User: Which surface of this GFA family protein from Xanthomonadaceae does the minibinder cover?

Target: MQANPTAATPLVATCHCGGTRIEVAVPPPELTACNCSFCSKRGGLWTYYPRDQVVVHATLHRASYSSDRMQHVHYHCARCGCSTHSDLLCSWTEDGPDFSQPRVCVNARLFDGLDLSALPVVELDGRNEW

Starting binder: QINLTAEQLRFILSQLRNQIHPHPAAKTILKYSEEDLLRVMRKNGFSEEEQREGIRIRRRVLRRRQ

A model of the two together, with the target as the first chain:
């Protein structure tokens, strides 16, 4: 396990039943809320990390959804139903996806001890912009 | 002017098709005209069905931007 990058305790996200446990190196600087059908029905508040800043410790009941083999993979806990995290294949530049820079998306609602109301929220209009 | 690889183009179209949280930069596809998008898809071996789907997706995204 890679050592934590701060003097403070790393931030831990767990699903309701504890079958998924995720550790991030730093608290999220902001959250993303999307109103697309998928995101609104999952109820998540998303935060994004480079892959090397996230450790997924436990995935006892992890189930996945992906619409296509060349797409992001979205995880949830099959036991308690929580949307947990996603493996994102790329970051983005103005000229397209950069597959050399994958990301991990975490549902920030799962963070233990995090005051979500204190964080800025970026709104994405996924329902109407595409 | 746009220089997407076949892999990038397939990924963008797939993301726009599923409408799950698309990144705003996926609208790069609008930099192609319909004619140019068809030309690029054909050059890169997209099937006839994939070509029709690509045009349908581009038209939908364009309508939503207007």
């Amino acid at each position: 396990m890679q050592a934590n990058p701060t003097a403070a305790t790393p931030l831990v996200a767990t699903c309701h039943c504890g079958g998924t446990r995720i550790e991030v190196a730093v608290p999220p600087p902001e959250l993303t809320a999307c109103n697309c059908s998928f995101c609104s029905k999952r109820g998540g508040l998303w935060t994004y990390y480079p892959r090397d800043q996230v450790v997924v410790h436990a995935t006892l009941h992890r189930a996945s959804y992906s619409s296509d083999r060349m797409q992001h993979v979205h995880y949830h806990c099959a036991r308690c139903g929580c949307s947990t995290h996603s493996d994102l294949l790329c970051s983005w530049t103005e000229d397209g996806p950069d597959f050399s820079q994958p990301r991990v998306c975490v549902n920030a609602r799962l963070f233990d001890g995090l005051d979500l109301s204190a964080l800025p929220v970026v709104e994405l209009d996924g329902r109407n912009e595409w | 002017q746009i220089n997407l690889t076949a892999e990038q183009l397939r990924f963008i179209l797939s993301q726009l098709r599923n409408q799950i949280h698309p990144h705003p930069a996926a609208k790069t596809i609008l930099k192609y005209s319909e004619e140019d998008l068809l030309r690029v898809m054909r050059k890169n071996g997209f099937s006839e069905e994939e070509q029709r789907e690509g045009i349908r997706i581009r038209r939908r995204v364009l309508r939503r931007r207007q």

Expert: Mostly loops. Binder helix 1 lies against target Trp92, Pro97 and Phe99, the following loop reaches target Phe38 and Cys39, and helices 2 and 4 meet target Trp130. Every structure and binding outcome here is computed, not measured. Each variant is compared with the reference, the best design so far.

User: Binder Ile12 rests on target Trp92 and Pro97, and binder His23 on Trp92. Assume I12T and H23F are introduced. Is binding predicted to drop?

Expert: No, it's predicted to stay level, so the reference stands. Thr12 only grazes its partners and Phe23 brushes target Trp130. New contacts, including binder Pro24 against Trp92, may compensate.

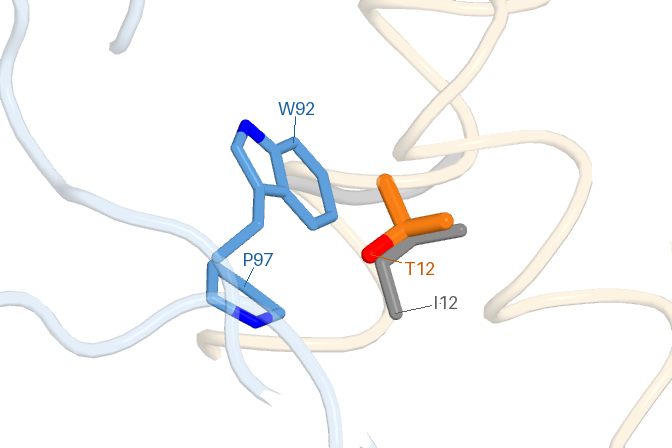
I12T beside target Trp92 and Pro97, with the old side chain gray, the new one orange and target residues blue. Each close-up shows one of several predicted models, with close polar atoms joined by dashes; the text goes by what most predictions agree on, which may be fewer bonds.

User: Binder Gln8 touches target Pro97 and hydrogen-bonds to its backbone, while binder Lys31 forms a salt bridge with target Asp95. With Q8I and K31A, does it bind better or worse than the reference?

Expert: Far worse, by prediction. Ile8 still touches Pro97, but its hydrocarbon side chain cannot hydrogen-bond, and Ala31 loses the salt bridge. Either loss could be responsible.

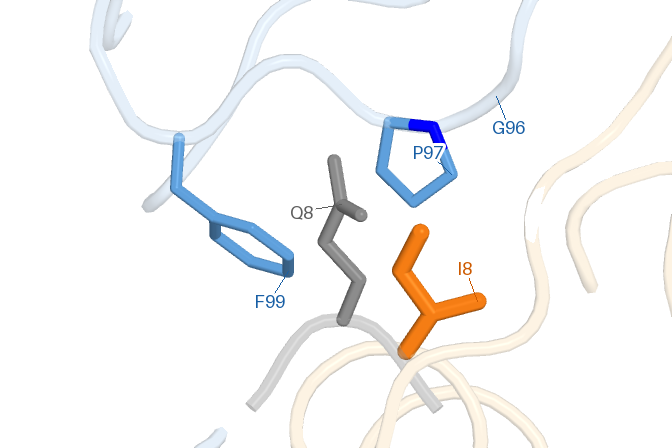
Q8I near target Gly96, Pro97 and Phe99.

User: Binder His21 contacts target Cys34, Cys39 and Trp46 and hydrogen-bonds to Tyr48; binder Pro24 lies on target Trp130. After H21Q and P24Q, does it bind more or less avidly?

Expert: More avidly, the predictions suggest, and this becomes the reference. Gln21 keeps only Cys39, Gln24 turns to target Trp92, and binder Lys31 gains a hydrogen bond to the target Glu94 backbone. Removing a rigid proline may let helix 2 settle differently, though neither replacement is tested alone.

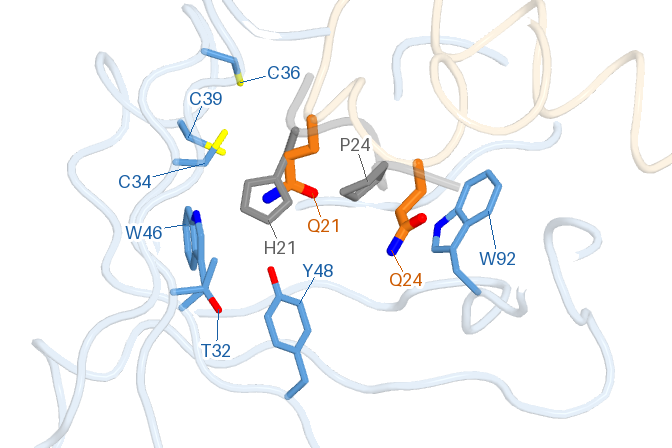
H21Q and P24Q with target Cys34, Cys39, Trp46, Tyr48 and Trp92.

User: Binder Arg17 forms a salt bridge with target Asp68, and binder Pro22 touches target Cys36, Gly126 and Trp130. What is the expected outcome of R17E with P22G?

Expert: Probably unchanged binding, so neither is kept. Glu17 has no lasting partner and Gly22 just skims Trp130. Either the lost contacts matter little or the two effects cancel.

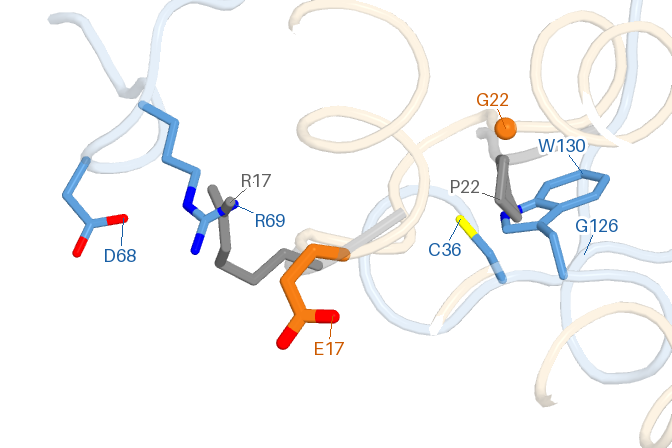
P22G and R17E near target Cys36, Asp68, Gly126 and Trp130.

User: Binder Phe11 nestles among target Gln71, His72, Cys90, Trp92, Pro97 and Phe99, and binder Ala25 grazes Trp92. With F11Y and A25D, is binding predicted to drop?

Expert: Yes, it's predicted to drop sharply. No reliable bound arrangement emerges, so new contacts can't be described. A hydroxyl may fit poorly in that largely nonpolar pocket, or a carboxylate may be unwelcome beside Trp92.

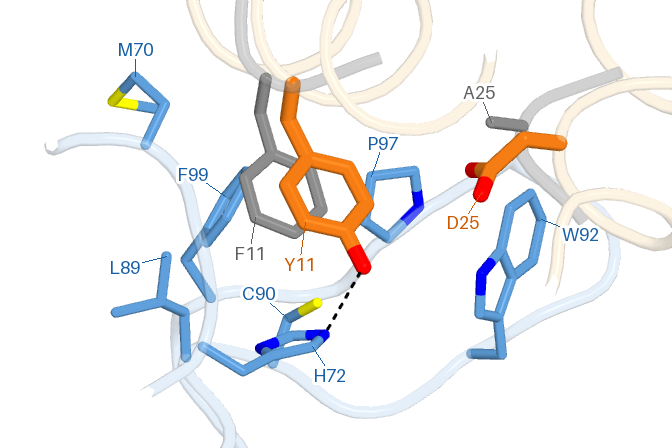
F11Y and A25D with target His72, Cys90, Trp92, Pro97 and Phe99.

User: Binder Asn3 has no regular partner, while binder Pro22 still meets target Cys36, Gly126 and Trp130. Tell me whether N3L and P22V leave the binder holding the target better or worse than the reference.

Expert: Worse, as modelled. Leu3 stays unengaged and Val22 keeps only Trp130. Branched valine may suit this loop's shape less well than proline or glycine.

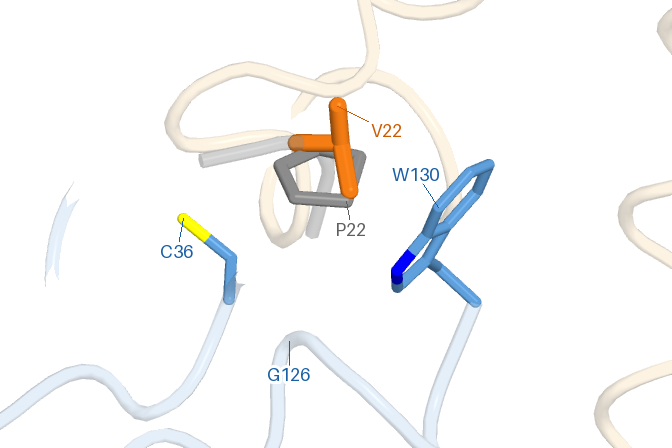
P22V near target Cys36, Gly126 and Trp130.

User: Binder Glu7 leans on target Phe99, binder Thr28 lightly touches target Trp92 and Gly96, and Pro22 is as before. After E7R, P22G and T28H, is binding more or less avid?

Expert: More avid, by prediction, and all three enter the reference. Arg7 stays on Phe99 and Gly22 skims Trp130. His28 lies against target Trp92, Glu94 and Gly96 and hydrogen-bonds to the Thr93 backbone, while binder Arg64 and Arg65 gain hydrogen bonds to the backbone of target Trp130 and Glu129. Histidine's flat, polar ring plausibly suits this loop, but the credit can't be divided.

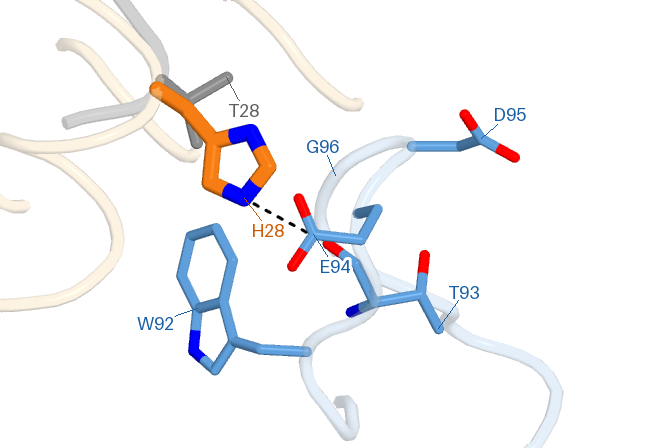
T28H beside the target loop from Trp92 to Gly96.

User: Binder Ile20 sits against target Phe38, and binder Gln24 against target Trp92. What should I expect from I20T and Q24P?

Expert: Probably diminished binding in the model. Thr20 shifts to target Cys36, and Pro24 returns to target Trp130. Binder Gln21 gains hydrogen bonds, but these apparently don't make up for leaving the aromatic partners.

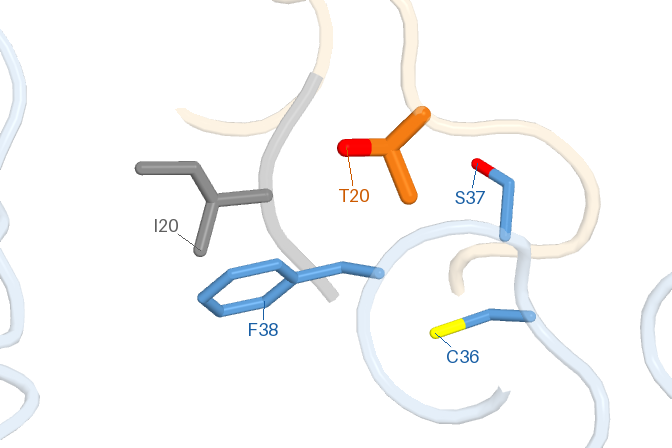
I20T near target Cys36, Ser37 and Phe38, with the old binder laid onto the new pose.

User: Binder Gln19 brushes target Cys36 and Trp130, binder His23 contacts target Leu124 and Trp130, and binder Ala25 meets target Trp92. Assume Q19M, H23F and A25M go in. Is binding predicted to fall?

Expert: Yes, predicted to fall steeply. Met19 grazes target Ser37, Phe23 meets target Gly126 and Trp130, and Met25 stays on Trp92. Binder His28 loses its hydrogen bond to target Thr93. Since Phe23 appeared earlier in a neutral variant, crowding by a methionine is a reasonable suspicion.

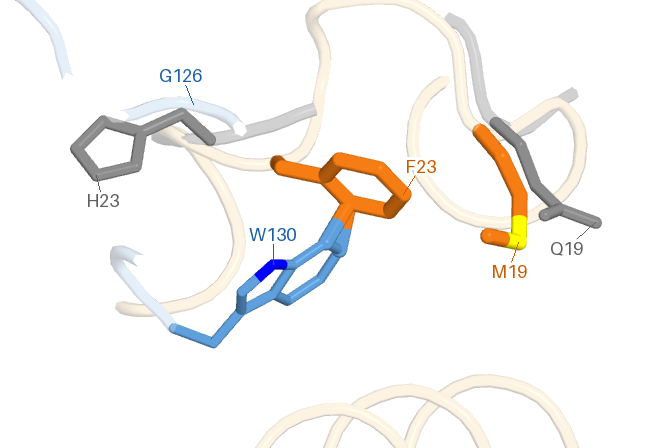
H23F and Q19M near target Gly126 and Trp130, with the old binder laid onto the new pose.

User: Binder Gly22 skims target Trp130, and binder His28 fits along the target loop from Trp92 to Gly96. Are G22F and H28R better or worse for binding?

Expert: Much worse, the predictions say. Phe22 rests on Trp130, while Arg28 keeps Trp92 and the Thr93 hydrogen bond but loses Glu94 and Gly96. Binder Lys31, Arg64 and Arg65 lose hydrogen bonds to the target backbone, so the added bulk may displace their helices.

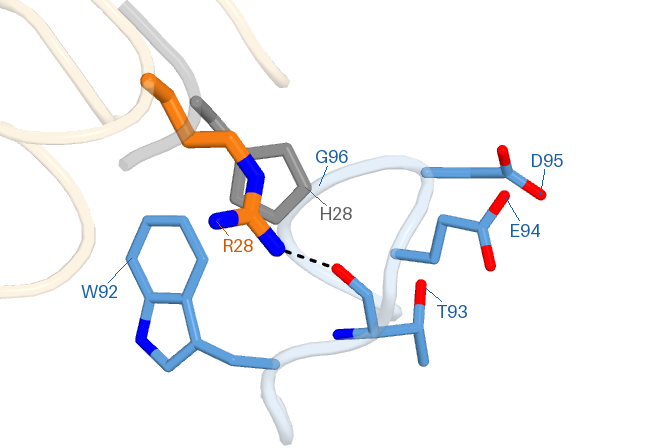
H28R beside target Trp92, Thr93, Glu94, Asp95 and Gly96.

User: Binder Ile20 touches target Phe38; binder Arg64 lies on target Trp130 and hydrogen-bonds to its backbone. Does the binder hold more or less avidly after I20L and R64M?

Expert: Less avidly, as computed. Leu20 reaches target Tyr65 and Ser67 as well as Phe38, but Met64 only brushes target Asn128 and Trp130, and binder Arg65 lets go of target Glu129. Losing helix 4's polar anchoring may outweigh the extra packing.

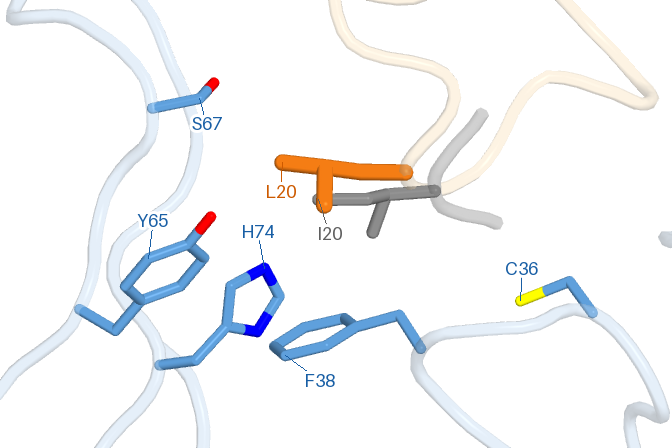
I20L among target Phe38, Tyr65, Ser67 and His74.

User: Binder Gln19 lightly contacts target Cys36 and Trp130, and binder Leu37 in helix 3 has no consistent partner. What is the expected outcome of Q19G and L37I?

Expert: Probably improved binding, making this the new reference. The Gly19 backbone hydrogen-bonds to Trp130, binder Ile20 adds target His74, and binder Gln21 hydrogen-bonds to target Tyr48. Glycine's flexibility may let the loop seat more closely. Ile37 stays off the interface, though an indirect effect is possible.

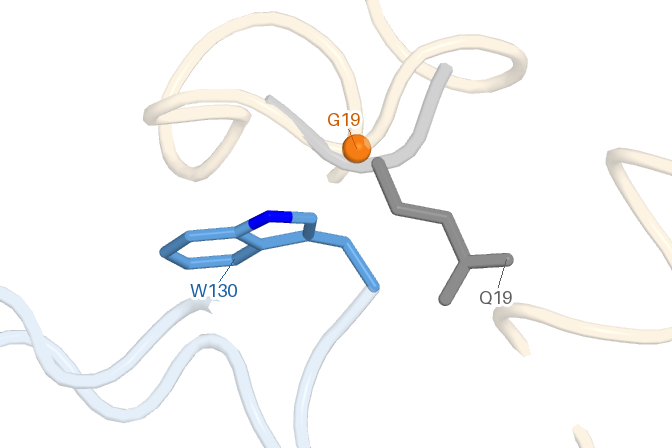
Q19G beside target Trp130.

User: Binder Arg7 lies on target Phe99, and binder Gln8 now hydrogen-bonds to the backbone of target Asp95 and Pro97. Suppose R7K and Q8Y are introduced. Is binding predicted to drop?

Expert: Yes, a large drop is predicted. Lys7 keeps Phe99. Tyr8 touches Pro97 and Phe99 and keeps the Pro97 hydrogen bond, but loses Asp95. Binder Phe11 also releases target Gln71, suggesting that the ring nudges helix 1 out of place.

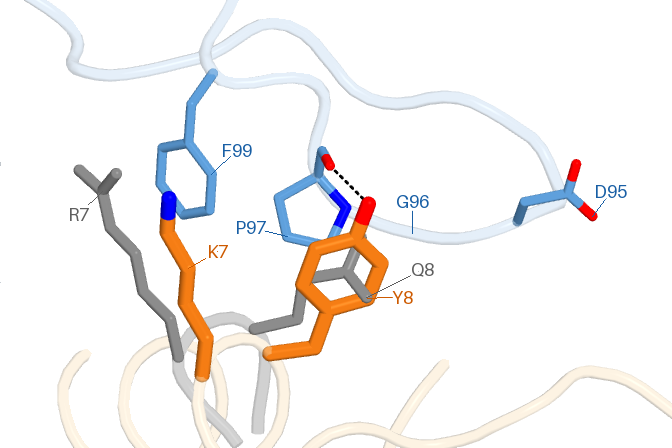
Q8Y and R7K near target Asp95, Pro97 and Phe99.

User: Binder Ile20 contacts target Phe38 and His74, and binder Arg65 touches target Glu129 and hydrogen-bonds to its backbone. Do I20S and R65A leave it binding better or worse?

Expert: Worse, in the predictions. Ser20 retains only Phe38, and Ala65 has no lasting contact. Both are probably too short to do their predecessors' work.

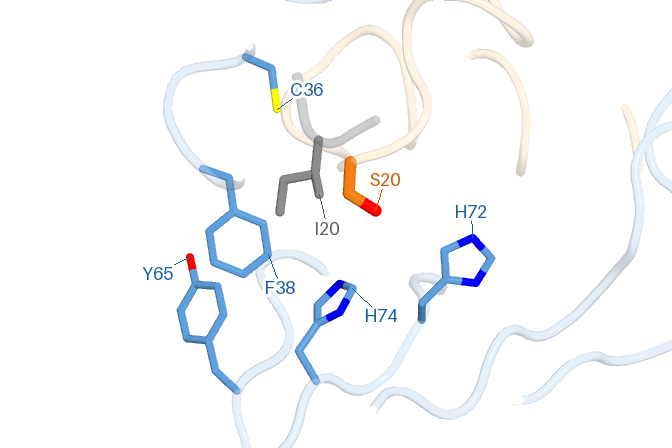
I20S near target Phe38, Tyr65 and His74.

User: Binder His23 rests on target Leu124 and Trp130, and binder Arg64 holds the same tryptophan. After H23T and R64G, is binding more or less avid?

Expert: Far less avid, by computation. Thr23 meets only target Gly126, Gly64 disengages, and binder Gly19 loses its hydrogen bond to Trp130. Uncovering that large ring from several sides is the likely cost.

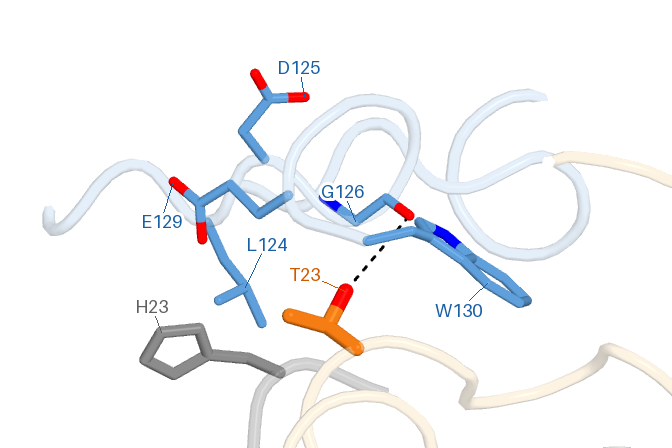
H23T near target Leu124, Gly126 and Trp130.

User: Binder Gln8 hydrogen-bonds to target Asp95 and Pro97, and binder Ala25 sits against target Trp92. What is expected of Q8V and A25E?

Expert: Probably greatly diminished binding. Val8 touches Pro97 without hydrogen bonding, and Glu25 puts a larger, charged group against Trp92. Both explanations fit earlier variants at these positions.

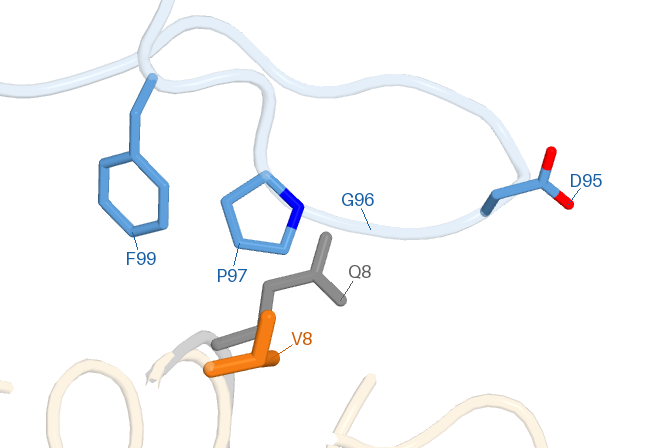
Q8V near target Asp95, Gly96, Pro97 and Phe99.

User: Which design is best overall, and what does this target want?

Expert: The best carries E7R, Q19G, H21Q, P22G, P24Q, T28H and L37I. It is predicted to bind far better than the start, with a confidently modelled interface.

Final binder: QINLTARQLRFILSQLRNGIQGHQAAKHILKYSEEDILRVMRKNGFSEEEQREGIRIRRRVLRRRQ

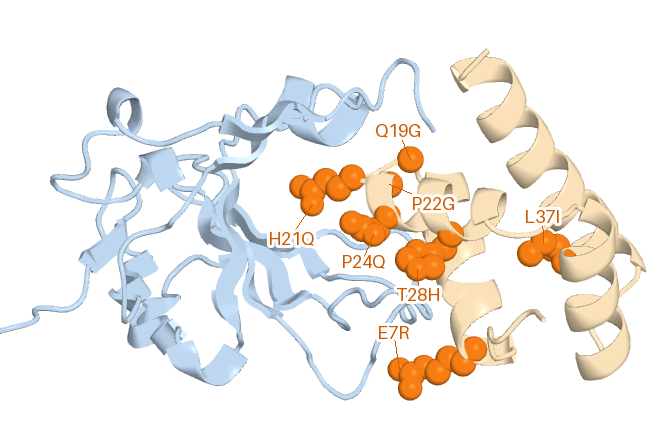
The whole final complex, target pale blue and binder pale orange, with side chains that differ from the start as orange spheres.

Since replacements always come in groups, single-position lessons are inferences. On helix 1, the predictions favor Phe11 in the pocket lined by target Trp92, Pro97 and Phe99, and Gln8's amide against the target backbone. In the binder loop, they favor flexible glycines at 19 and 22, nonpolar Ile20 against target Phe38 and His74, and polar Gln21 by target Tyr48. On helix 2, they favor Gln24, small Ala25 and the His28 ring around target Trp92. Binder His23 and Arg64 cover target Trp130, while Arg64 and Arg65 supply long hydrogen-bond donors to the backbone there.

The predictions argue against hydrophobic or aromatic replacements at binder position 8, larger or acidic residues at 25, bulk at 22, small polar residues at 20, and giving up the arginines at 64 and 65.